The target is a 4'-phosphopantetheinyl transferase superfamily protein.

Target sequence: MFQDSVARTKIKGVGVDIASISRIAQLIKNYDRETLTTVFTAGELDYCSSASDLELAYTLCFAIKESVGKALATGLVDIDWHEIEAELNNDRPKICLHGKAHVREQKLGIKKWLVNWWEWECYVLVHVLAV

Starting minibinder: MFFFFFYYDDDDDKKFDYILDKIAEEMADDILEMLDKIEDEDLDEDDLYKVFNMLDPQGSEDLDEKIKEYEEILKKQ

Backbone model:
């Protein structure tokens, strides 16, 4: 019985976040790298710090983490921020979960993350779908 | 979603974060409602991205108006 196309794309969660670019810029200005690694992975820090619009890149990573936390239905309780990794080297971000966040997505049956984002004035808007 | 290291000291900043969170919650609810309406359709990942792209708030007066509405509510408190 072929049922793949209907039952296989069931949505496990939705997350939306709107982040202020100027406020994230203040965050990265006010904290050293050691502190920022509690939020961002080393890969995210390396990518964002060398991006042509680094404040936008950091804001996108931050909003993705918030959105994923919301889609997991518990926010980021018991999950460290750096366990949600955004890979920004392509037109569409990719999401990779580690540690406790990865355990959570497995328990929820999440197989893939779909991400859309937009820059609007001084904000970044992110939608994520857990499928 | 707040760490004390990332907490903003300005009360207006905290109220603004609340506004953005409420607007984001409303958007997530709207997305879920839209997806429920198309649940019976035979959708793959490409179809879901098409639905996502239709939710693009680019140039949306709704978002600006919602922000202003919440700002006014908070001023009256």
């Amino acid at each position: 019985m072929f049922q793949d196309s209907v039952a296989r794309t069931k949505i496990k969660g939705v997350g939306v976040d709107i982040a202020s670019i100027s406020r994230i810029a203040q965050l990265i200005k006010n904290y050293d790298r050691e502190t920022l690694t509690t939020v961002f992975t080393a890969g995210e820090l390396d990518y964002c710090s060398s991006a042509s619009d680094l404040e936008l890149a950091y804001t996108l990573c931050f909003a993705i983490k918030e959105s994923v936390g919301k889609a997991l239905a518990t926010g980021l309780v018991d999950i460290d921020w750096h366990e949600i990794e955004a890979e920004l080297n392509n037109d569409r971000p990719k999401i990779c979960l580690h540690g406790k966040a990865h355990v959570r997505e497995q328990k929820l049956g999440i197989k893939k993350w779909l991400v859309n984002w937009w820059e609007w004035e001084c904000y970044v808007l992110v939608h994520v779908l857990a499928v | 979603m707040f760490f004390f290291f990332f907490y903003y000291d300005d009360d207006d900043d905290k109220k603004f974060d609340y506004i953005l969170d409420k607007i984001a919650e409303e958007m997530a609810d709207d997305i879920l409602e839209m997806l429920d309406k198309i649940e019976d359709e035979d959708l793959d990942e490409d179809d879901l991205y098409k639905v996502f792209n239709m939710l693009d708030p680019q140039g949306s007066e709704d978002l600006d108006e919602k922000i202003k509405e919440y700002e006014e509510i908070l001023k009256k408190q």

All structures and binding outcomes here are computed predictions, not measurements.

## Trial 1: Met1Val + Asp13Tyr + Leu35His + Glu45Pro

In the starting binder, Met1 grazes target Trp81, Asp13 touches target Arg23, Leu35 rests on target Ile11 and Leu129, and Glu45 forms a salt bridge with target Lys112. One would expect this variant to bind more weakly than the start, which remains the current lead. Val1 settles against Trp81 and Tyr13 retains Arg23, but His35 loses Leu129 and Pro45 cannot pair charges. Either loss could contribute.

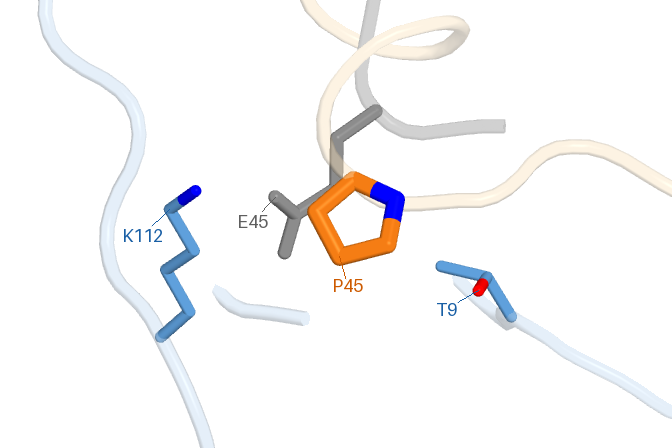
Glu45Pro beside target Thr9 and Lys112, with the old side chain gray, the new one orange and target residues blue. Here and below, any dashes link polar atoms that lie close in one sampled model; the text goes by what most predictions agree on, which may be fewer bonds.

## Trial 2: Phe4Tyr + Leu48Ile + Asp56Ala + Ser60Phe

In the binder's second helix, Leu48 touches target Ile11 and Leu114, and Asp56 hydrogen-bonds to target Trp118. Binder Phe4 and Ser60 have no lasting contacts. With these substitutions, the target is predicted to find the binder a tighter partner, making this the current lead.

Phe60 spans target Trp118, Trp120 and Leu125, Ala56 stays against Trp118, and Ile48 trades Ile11 for target Leu129. Covering the tryptophans with nonpolar side chains plausibly helps, though no substitution is tested alone.

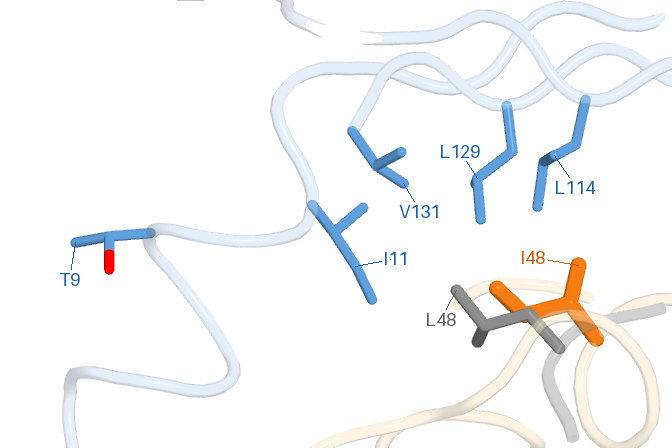
Leu48Ile among target Ile11, Leu114 and Leu129.

## Trial 3: Ala28Ile + Leu43Phe

Ala28, in the binder's first helix, lies on target Val14 and Val16, while loop residue Leu43 has no regular partner. The prediction in summary: a neutral change, so the current lead stays. Ile28 adds target Gly15, and Phe43 reaches target Ala7 and Ile11. Binder Phe60 meanwhile loses target Trp118 and Leu125, perhaps cancelling the gains.

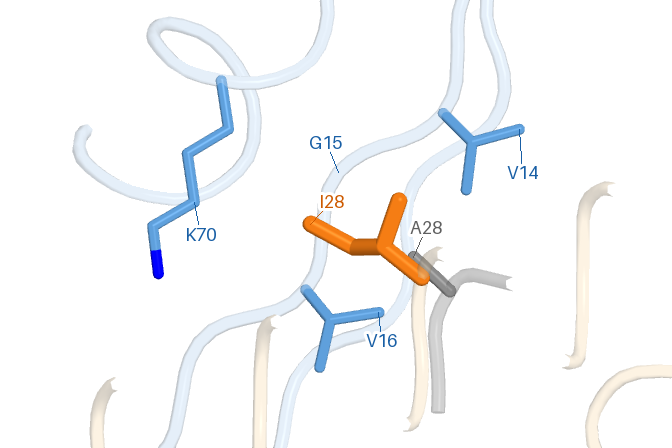
Ala28Ile beside target Val14, Gly15 and Val16.

## Trial 4: Leu35Phe + Leu43Gly

Binder Leu35 sits on target Ile11 and Leu129, and Leu43 is largely unengaged. The computed verdict is essentially unchanged binding, and neither substitution is kept. Phe35 retains both partners, and Gly43 brushes target Lys10. The binder shifts, gaining hydrogen bonds but losing its Glu45 salt bridge, apparently an even trade.

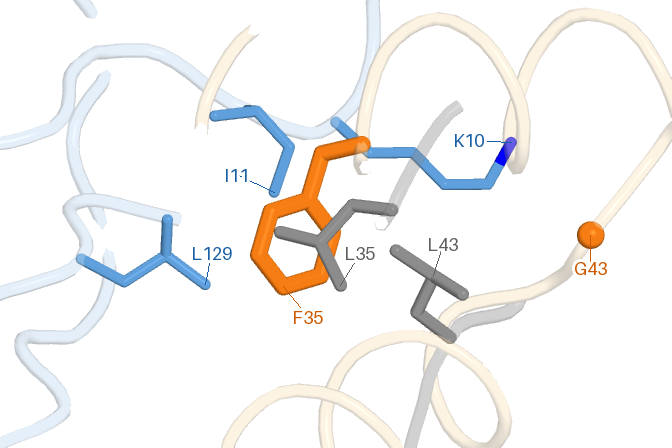
Leu35Phe + Leu43Gly with target Lys10, Ile11 and Leu129.

## Trial 5: Met1Leu + Asp17Gln + Tyr49Leu + Phe60Tyr

Binder Met1 and Asp17 make little contact, whereas Tyr49 touches target Arg92, Leu114 and Asn116 and hydrogen-bonds to the target's Val115 backbone. Phe60 covers target Trp118, Trp120 and Leu125. One would expect weaker binding than with the current lead. Of those partners, Leu49 keeps only Arg92 and Tyr60 only Trp120, so thinner coverage of the target's strands is a likely cause.

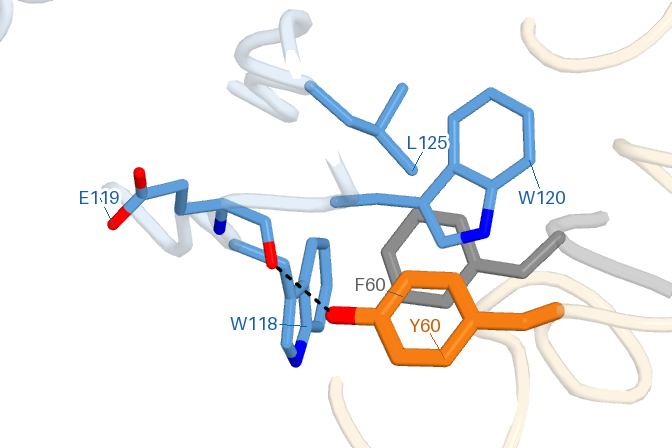
Phe60Tyr near target Trp118, Trp120 and Leu125.

## Trial 6: Phe6Val + Leu20Trp + Ile48Asp + Leu63Trp

Binder Phe6 touches target Tyr31 and Thr35; Leu20, target Ile18 and Tyr123; Ile48, target Leu114 and Leu129; and Leu63, target Trp120 and Tyr123. If these substitutions are built in, the target is expected to find the binder a looser partner.

Val6 scarcely reaches Tyr31, Asp48 pairs with target Lys112 but leaves Leu129, and both new tryptophans meet Ile18 and Trp120. The binder moves, possibly from crowding, and a charge beside Leu114 may also be costly.

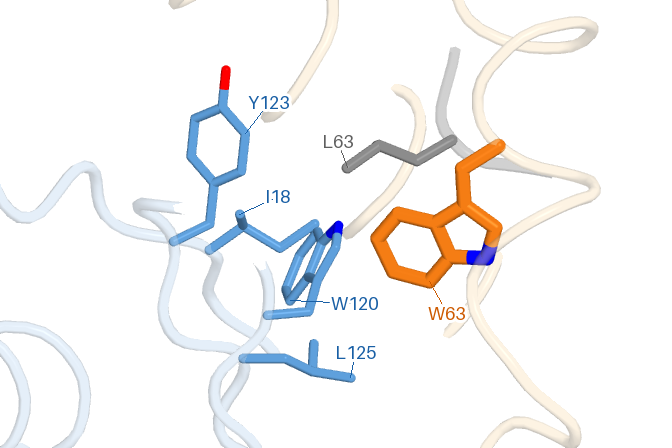
Leu63Trp among target Ile18, Trp120, Tyr123 and Leu125.

## Trial 7: Tyr8Phe + Ile23Val

Tyr8, in the binder's opening loop, leans on target Arg23, and first-helix Ile23 touches target Ile18. The predicted result: an improvement, and the new current lead. Both smaller side chains keep their partners. Binder Ala24 gains target Ile18, while binder Met27 trades it for target His127. The helix may sit better, but the contacts offer no clear explanation.

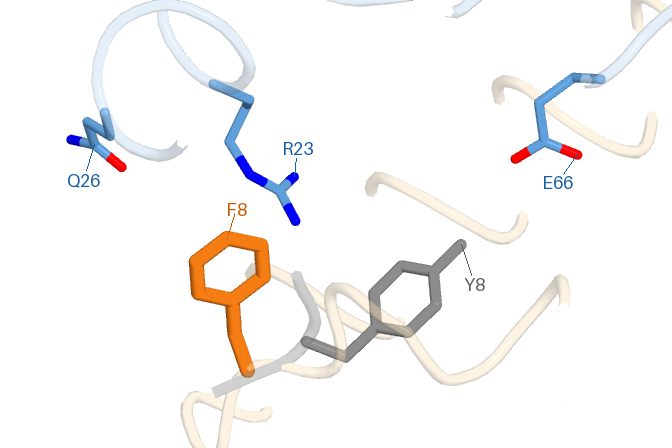
Tyr8Phe with target Arg23, Gln26 and Glu66.

## Trial 8: Phe2Asn + Ile67Met

Binder Phe2 skims target Glu66, and Ile67 rests on target Tyr123. The modelled verdict is about the same binding, leaving the current lead in place. Asn2 and Met67 touch those partners only lightly. Binder Phe3 gains target Phe62 and Trp81 as neighbouring contacts disappear, suggesting that the loop has several comparable arrangements.

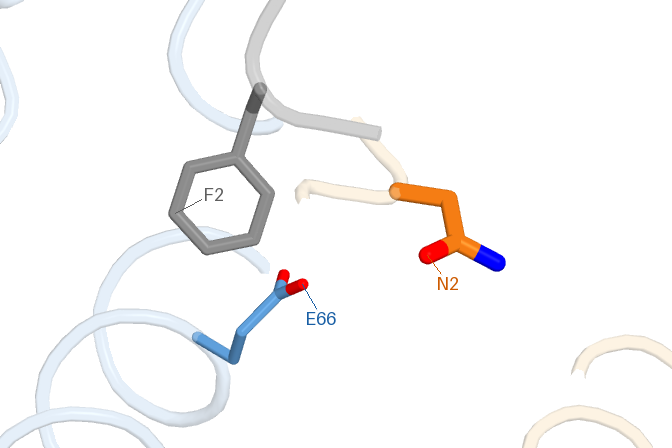
Phe2Asn near target Glu66, with the old binder overlaid on the new pose.

## Trial 9: Met1Ser + Ile31Val + Leu43Ala + Tyr49Glu

Binder Ile31 touches target Val14 and His127, Tyr49 covers target Arg92, Leu114 and Asn116, and Met1 and Leu43 lack steady partners. One would expect this variant to bind about as tightly as the current lead, which is retained.

The binder repositions, with Ser1 hydrogen-bonding to target Glu66 and Glu49 pairing with target Lys112. However, Val31 loses His127 and binder Glu45 loses its salt bridge, which may offset the gains.

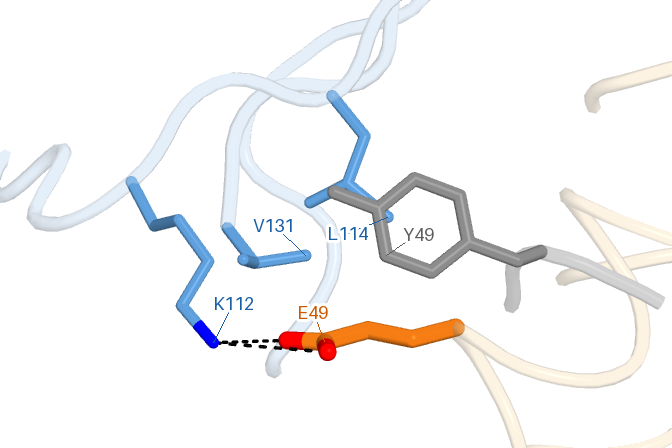
Tyr49Glu near target Lys112 and Leu114, with the old binder overlaid on the new pose.

## Trial 10: Leu20Phe + Met27Asp + Ala28Phe + Phe60Met

Binder Met27 lies across target Val16, Leu125 and His127, flanked by Leu20 on target Ile18 and Tyr123 and Ala28 on target Val14 and Val16. Phe60 covers target Trp118, Trp120 and Leu125. With these substitutions, the target is predicted to find the binder a far looser partner.

In the shifted complex, Phe20 and Phe28 keep their positions' partners. Asp27 hydrogen-bonds to His127 but abandons the nonpolar contacts, and Met60 also loses Leu125. Burying a carboxylate costs favorable interactions with water, a likely part of the penalty.

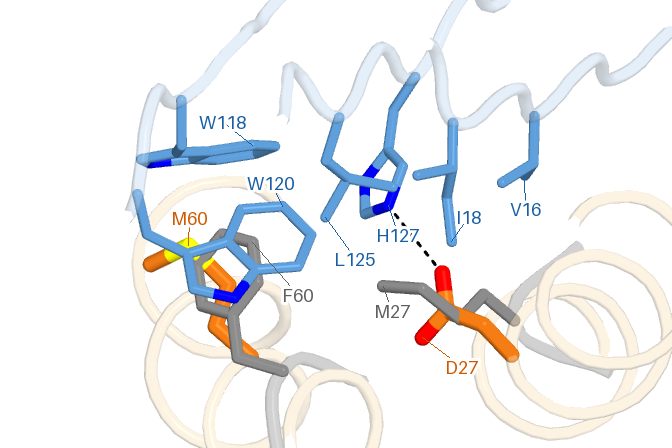
Met27Asp + Phe60Met with target Val16, Trp118, Trp120, Leu125 and His127.

## Trial 11: Phe2Asn + Asp42Gly

Both binder residues lie in loops, Phe2 grazing target Glu66 and Asp42 grazing target Ser5, Val6 and Arg8. The prediction in summary: a neutral change, not carried forward. Asn2 has no lasting contact and Gly42 only brushes Arg8, so both positions seem peripheral.

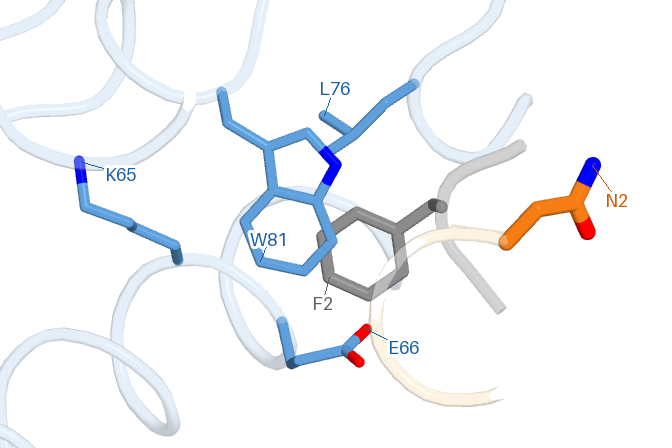
Phe2Asn near target Lys65, Glu66, Leu76 and Trp81.

## Trial 12: Leu35Phe + Glu41Lys + Ala56His + Asp64Leu

Binder Leu35 touches target Ile11 and Leu129, Glu41 skims target Ala7 and Thr9, Ala56 meets target Trp118, and Asp64 sits on target Trp120 near target Glu121. The predicted verdict is reduced binding.

Phe35 keeps its partners, Lys41 stays marginal, and Leu64 removes a charge repulsion while adding target Leu125. Yet His56 hardly reaches Trp118, and the binder shifts. Histidine may fit poorly here, though its effect is not isolated.

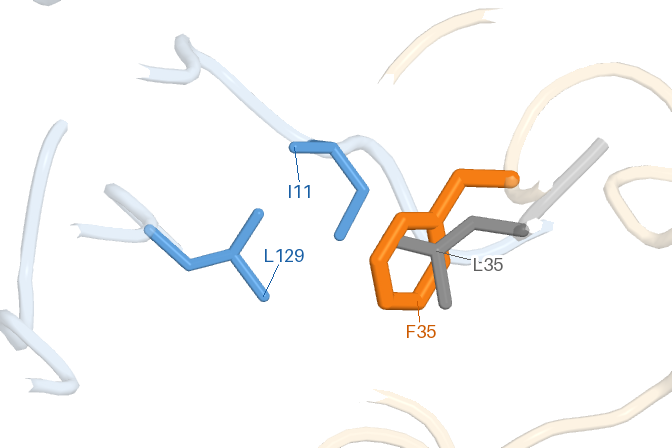
Leu35Phe beside target Ile11 and Leu129.

## Trial 13: Phe2Ser + Phe5Leu + Val23Ile + Tyr49Glu

Binder Phe2 brushes target Glu66, Phe5 touches target Val39, Val23 meets target Ile18, and Tyr49 covers target Arg92, Leu114 and Asn116. One would expect this variant to bind more weakly than the current lead.

Ser2 and Leu5 find no stable partners, Ile23 keeps Ile18, and Glu49 takes over from binder Glu45 at target Lys112 as the binder moves. Lost loop contacts or the return to isoleucine could be responsible.

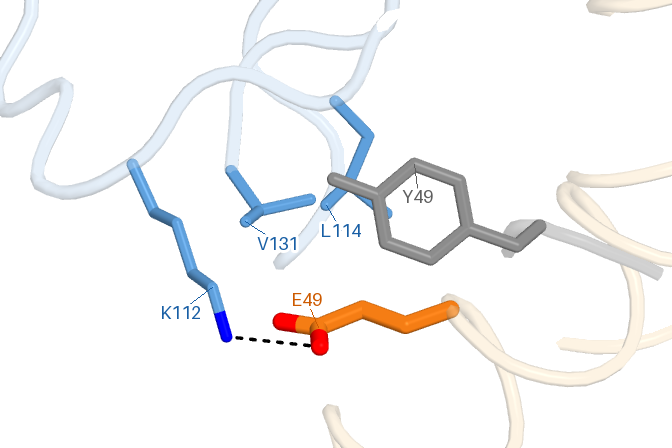
Tyr49Glu with target Lys112, Leu114 and Val131, the old binder superimposed on the new pose.

## Trial 14: Ala24Val + Leu32Ala

Binder Ala24 nestles against target Val16, Asp17 and Ile18, and Leu32 covers target Val14. If this pair is introduced, the target is expected to find the binder a looser partner. Val24 keeps the same neighbours, Ala32 nearly loses Val14, and the binder shifts. Extra bulk at a close approach may displace the helix, while the shorter side chain covers less surface.

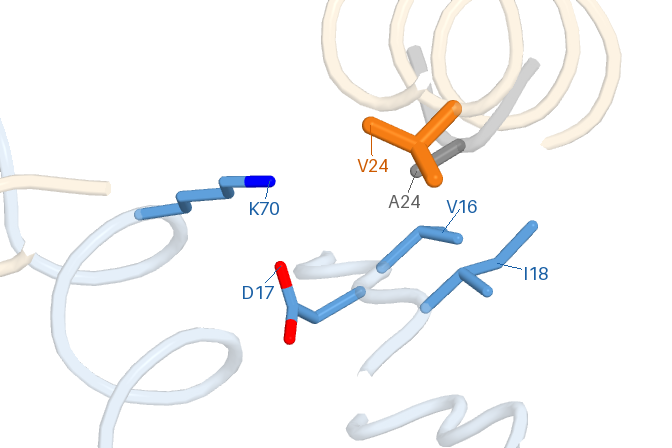
Ala24Val against target Val16, Asp17 and Ile18.

## Trial 15: Met27Ala + Ile31Ser

Together, binder Met27 and Ile31 cover target Val14, Val16, Leu125 and His127. The computed result: a large setback. Ala27 only grazes Val16, and Ser31 hydrogen-bonds to His127 but leaves Val14. As in trial 10, a hydrogen bond seems a poor replacement for nonpolar packing on these strands.

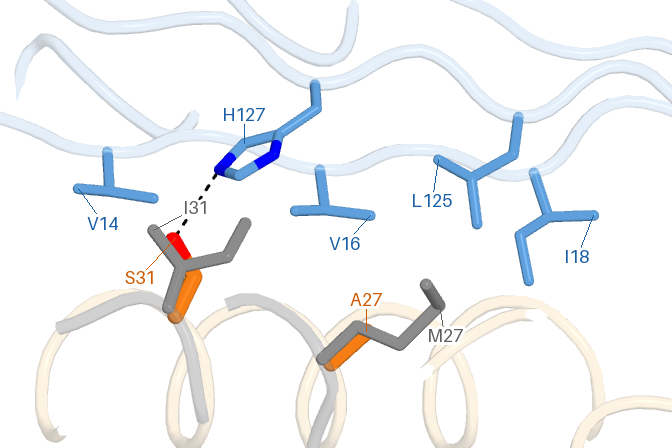
Met27Ala + Ile31Ser with target Val14, Val16, Leu125 and His127.

## Trial 16: Phe3Leu + Ala56Gly

Binder Phe3 lightly touches target Glu66, and Ala56 rests on target Trp118. The modelled verdict is reduced binding. Leu3 gains target Trp81, but Gly56 makes only glancing contacts. Glycine removes a packing methyl group and tends to destabilize helices, making it the likelier cause.

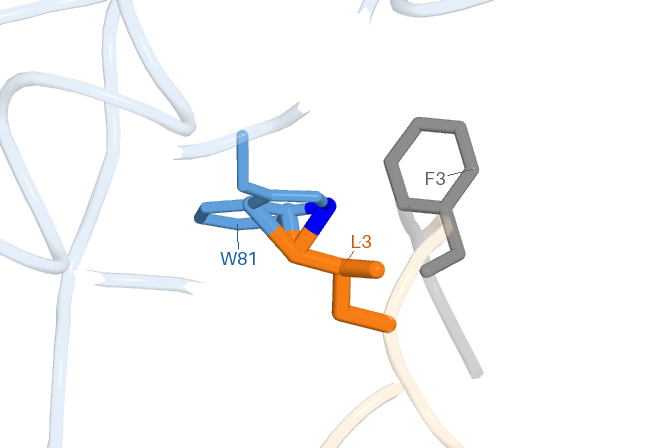
Phe3Leu near target Trp81, with the old binder overlaid on the new pose.

## Trial 17: Asp13Glu + Ile67Thr

Binder Asp13 touches target Arg23, and Ile67 touches target Tyr123. One would expect binding about as tight as with the current lead, which stays. Glu13 and Thr67 both loosen these contacts, suggesting that neither contributes much.

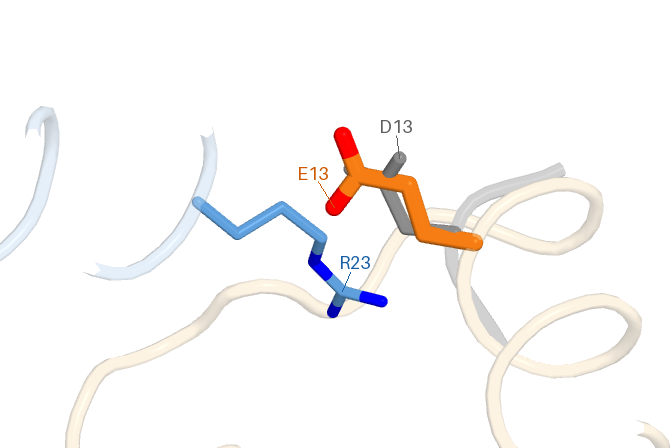
Asp13Glu beside target Arg23.

## Trial 18: Leu20Arg + Leu35Met

Binder Leu20 lies on target Ile18 and Tyr123, and Leu35 on target Ile11 and Leu129. With this pair, the target is predicted to find the binder a much unchanged partner, so neither is kept. Arg20 preserves the packing, probably through its long hydrocarbon stem, and hydrogen-bonds to the Ile18 backbone. That may balance Met35 losing Leu129.

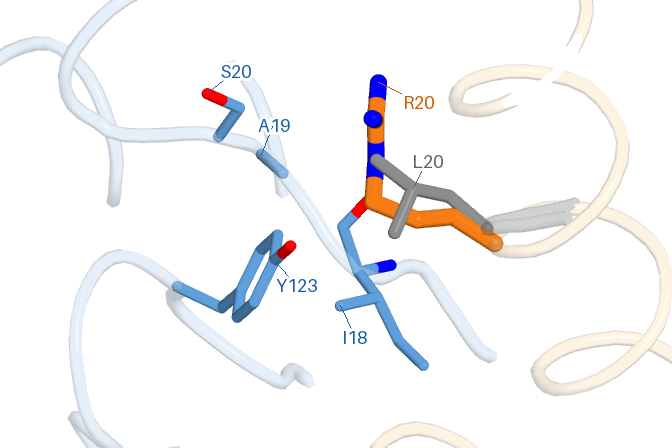
Leu20Arg among target Ile18, Ala19, Ser20 and Tyr123.

## Trial 19: Tyr49Glu + Pro57Lys

Binder Tyr49 covers target Arg92, Leu114 and Asn116, while Pro57, further along the second helix, has no steady partner. The prediction in summary: an improvement, which becomes the current lead.

The binder resettles, with Glu49 pairing with target Lys112 and retaining Leu114, and Lys57 lying against target Trp118. Glu49 makes the same salt bridge in trials 9 and 13 without a net gain. Replacing a helix-distorting proline may therefore matter, although the two effects are not separated.

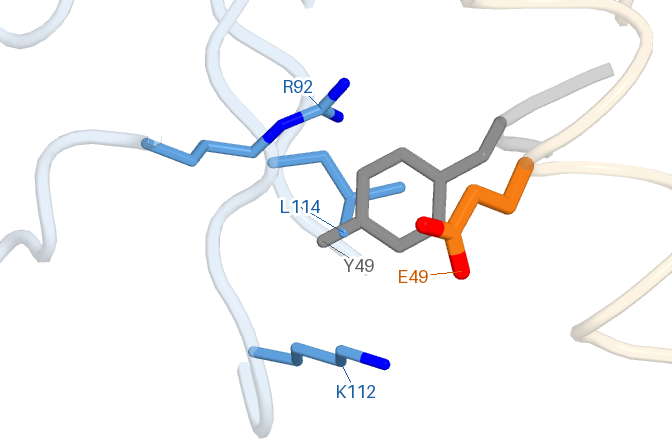
Tyr49Glu near target Arg92, Lys112 and Leu114, with the old binder overlaid on the new pose.

## What the predictions favor

The best design comes from trial 19 and carries Phe4Tyr + Tyr8Phe + Ile23Val + Leu48Ile + Tyr49Glu + Asp56Ala + Pro57Lys + Ser60Phe. Its predicted binding is far better than the starting design's.

Final sequence: MFFYFFYFDDDDDKKFDYILDKVAEEMADDILEMLDKIEDEDLDEDDIEKVFNMLAKQGFEDLDEKIKEYEEILKKQ

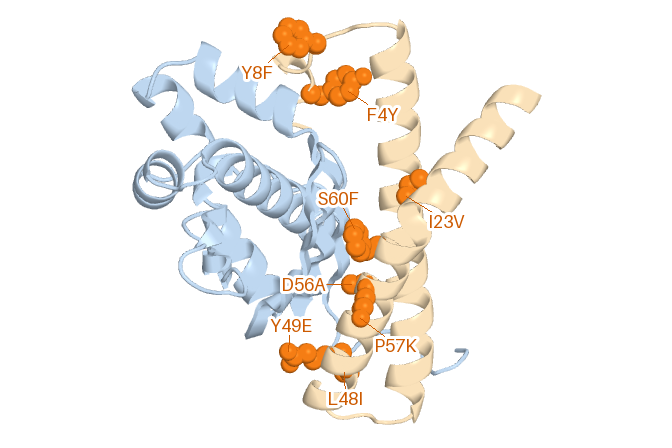
The final complex, with the target pale blue, the binder pale orange and side chains that differ from the start as orange spheres.

The predictions favor two helices laying nonpolar faces across the target's strands. On the first, binder Met27 and Ile31 appear central, covering target Val14, Val16, Leu125 and His127, supported by Leu20, a small Ala24, Leu32 and Leu35. On the second, binder Phe52 covers target Leu114, His127 and Leu129, while a compact Ala56, the long Lys57 and an aromatic Phe60 cover the patch around target Trp118 and Trp120.

Acidic side chains suit the edges, where binder Asp17, Asp36 and Glu49 pair with target Arg23, Arg8 and Lys112, respectively. Binder positions 2, 42, 43 and 67 appear tolerant.

Because substitutions come in groups, individual preferences remain inferences. The predictions argue against glycine or histidine at binder position 56, paired tryptophans at 20 and 63, and enlarging 24 while trimming 32. Above all, they disfavor replacing the nonpolar side chains at 27 and 31 with charged or very small ones.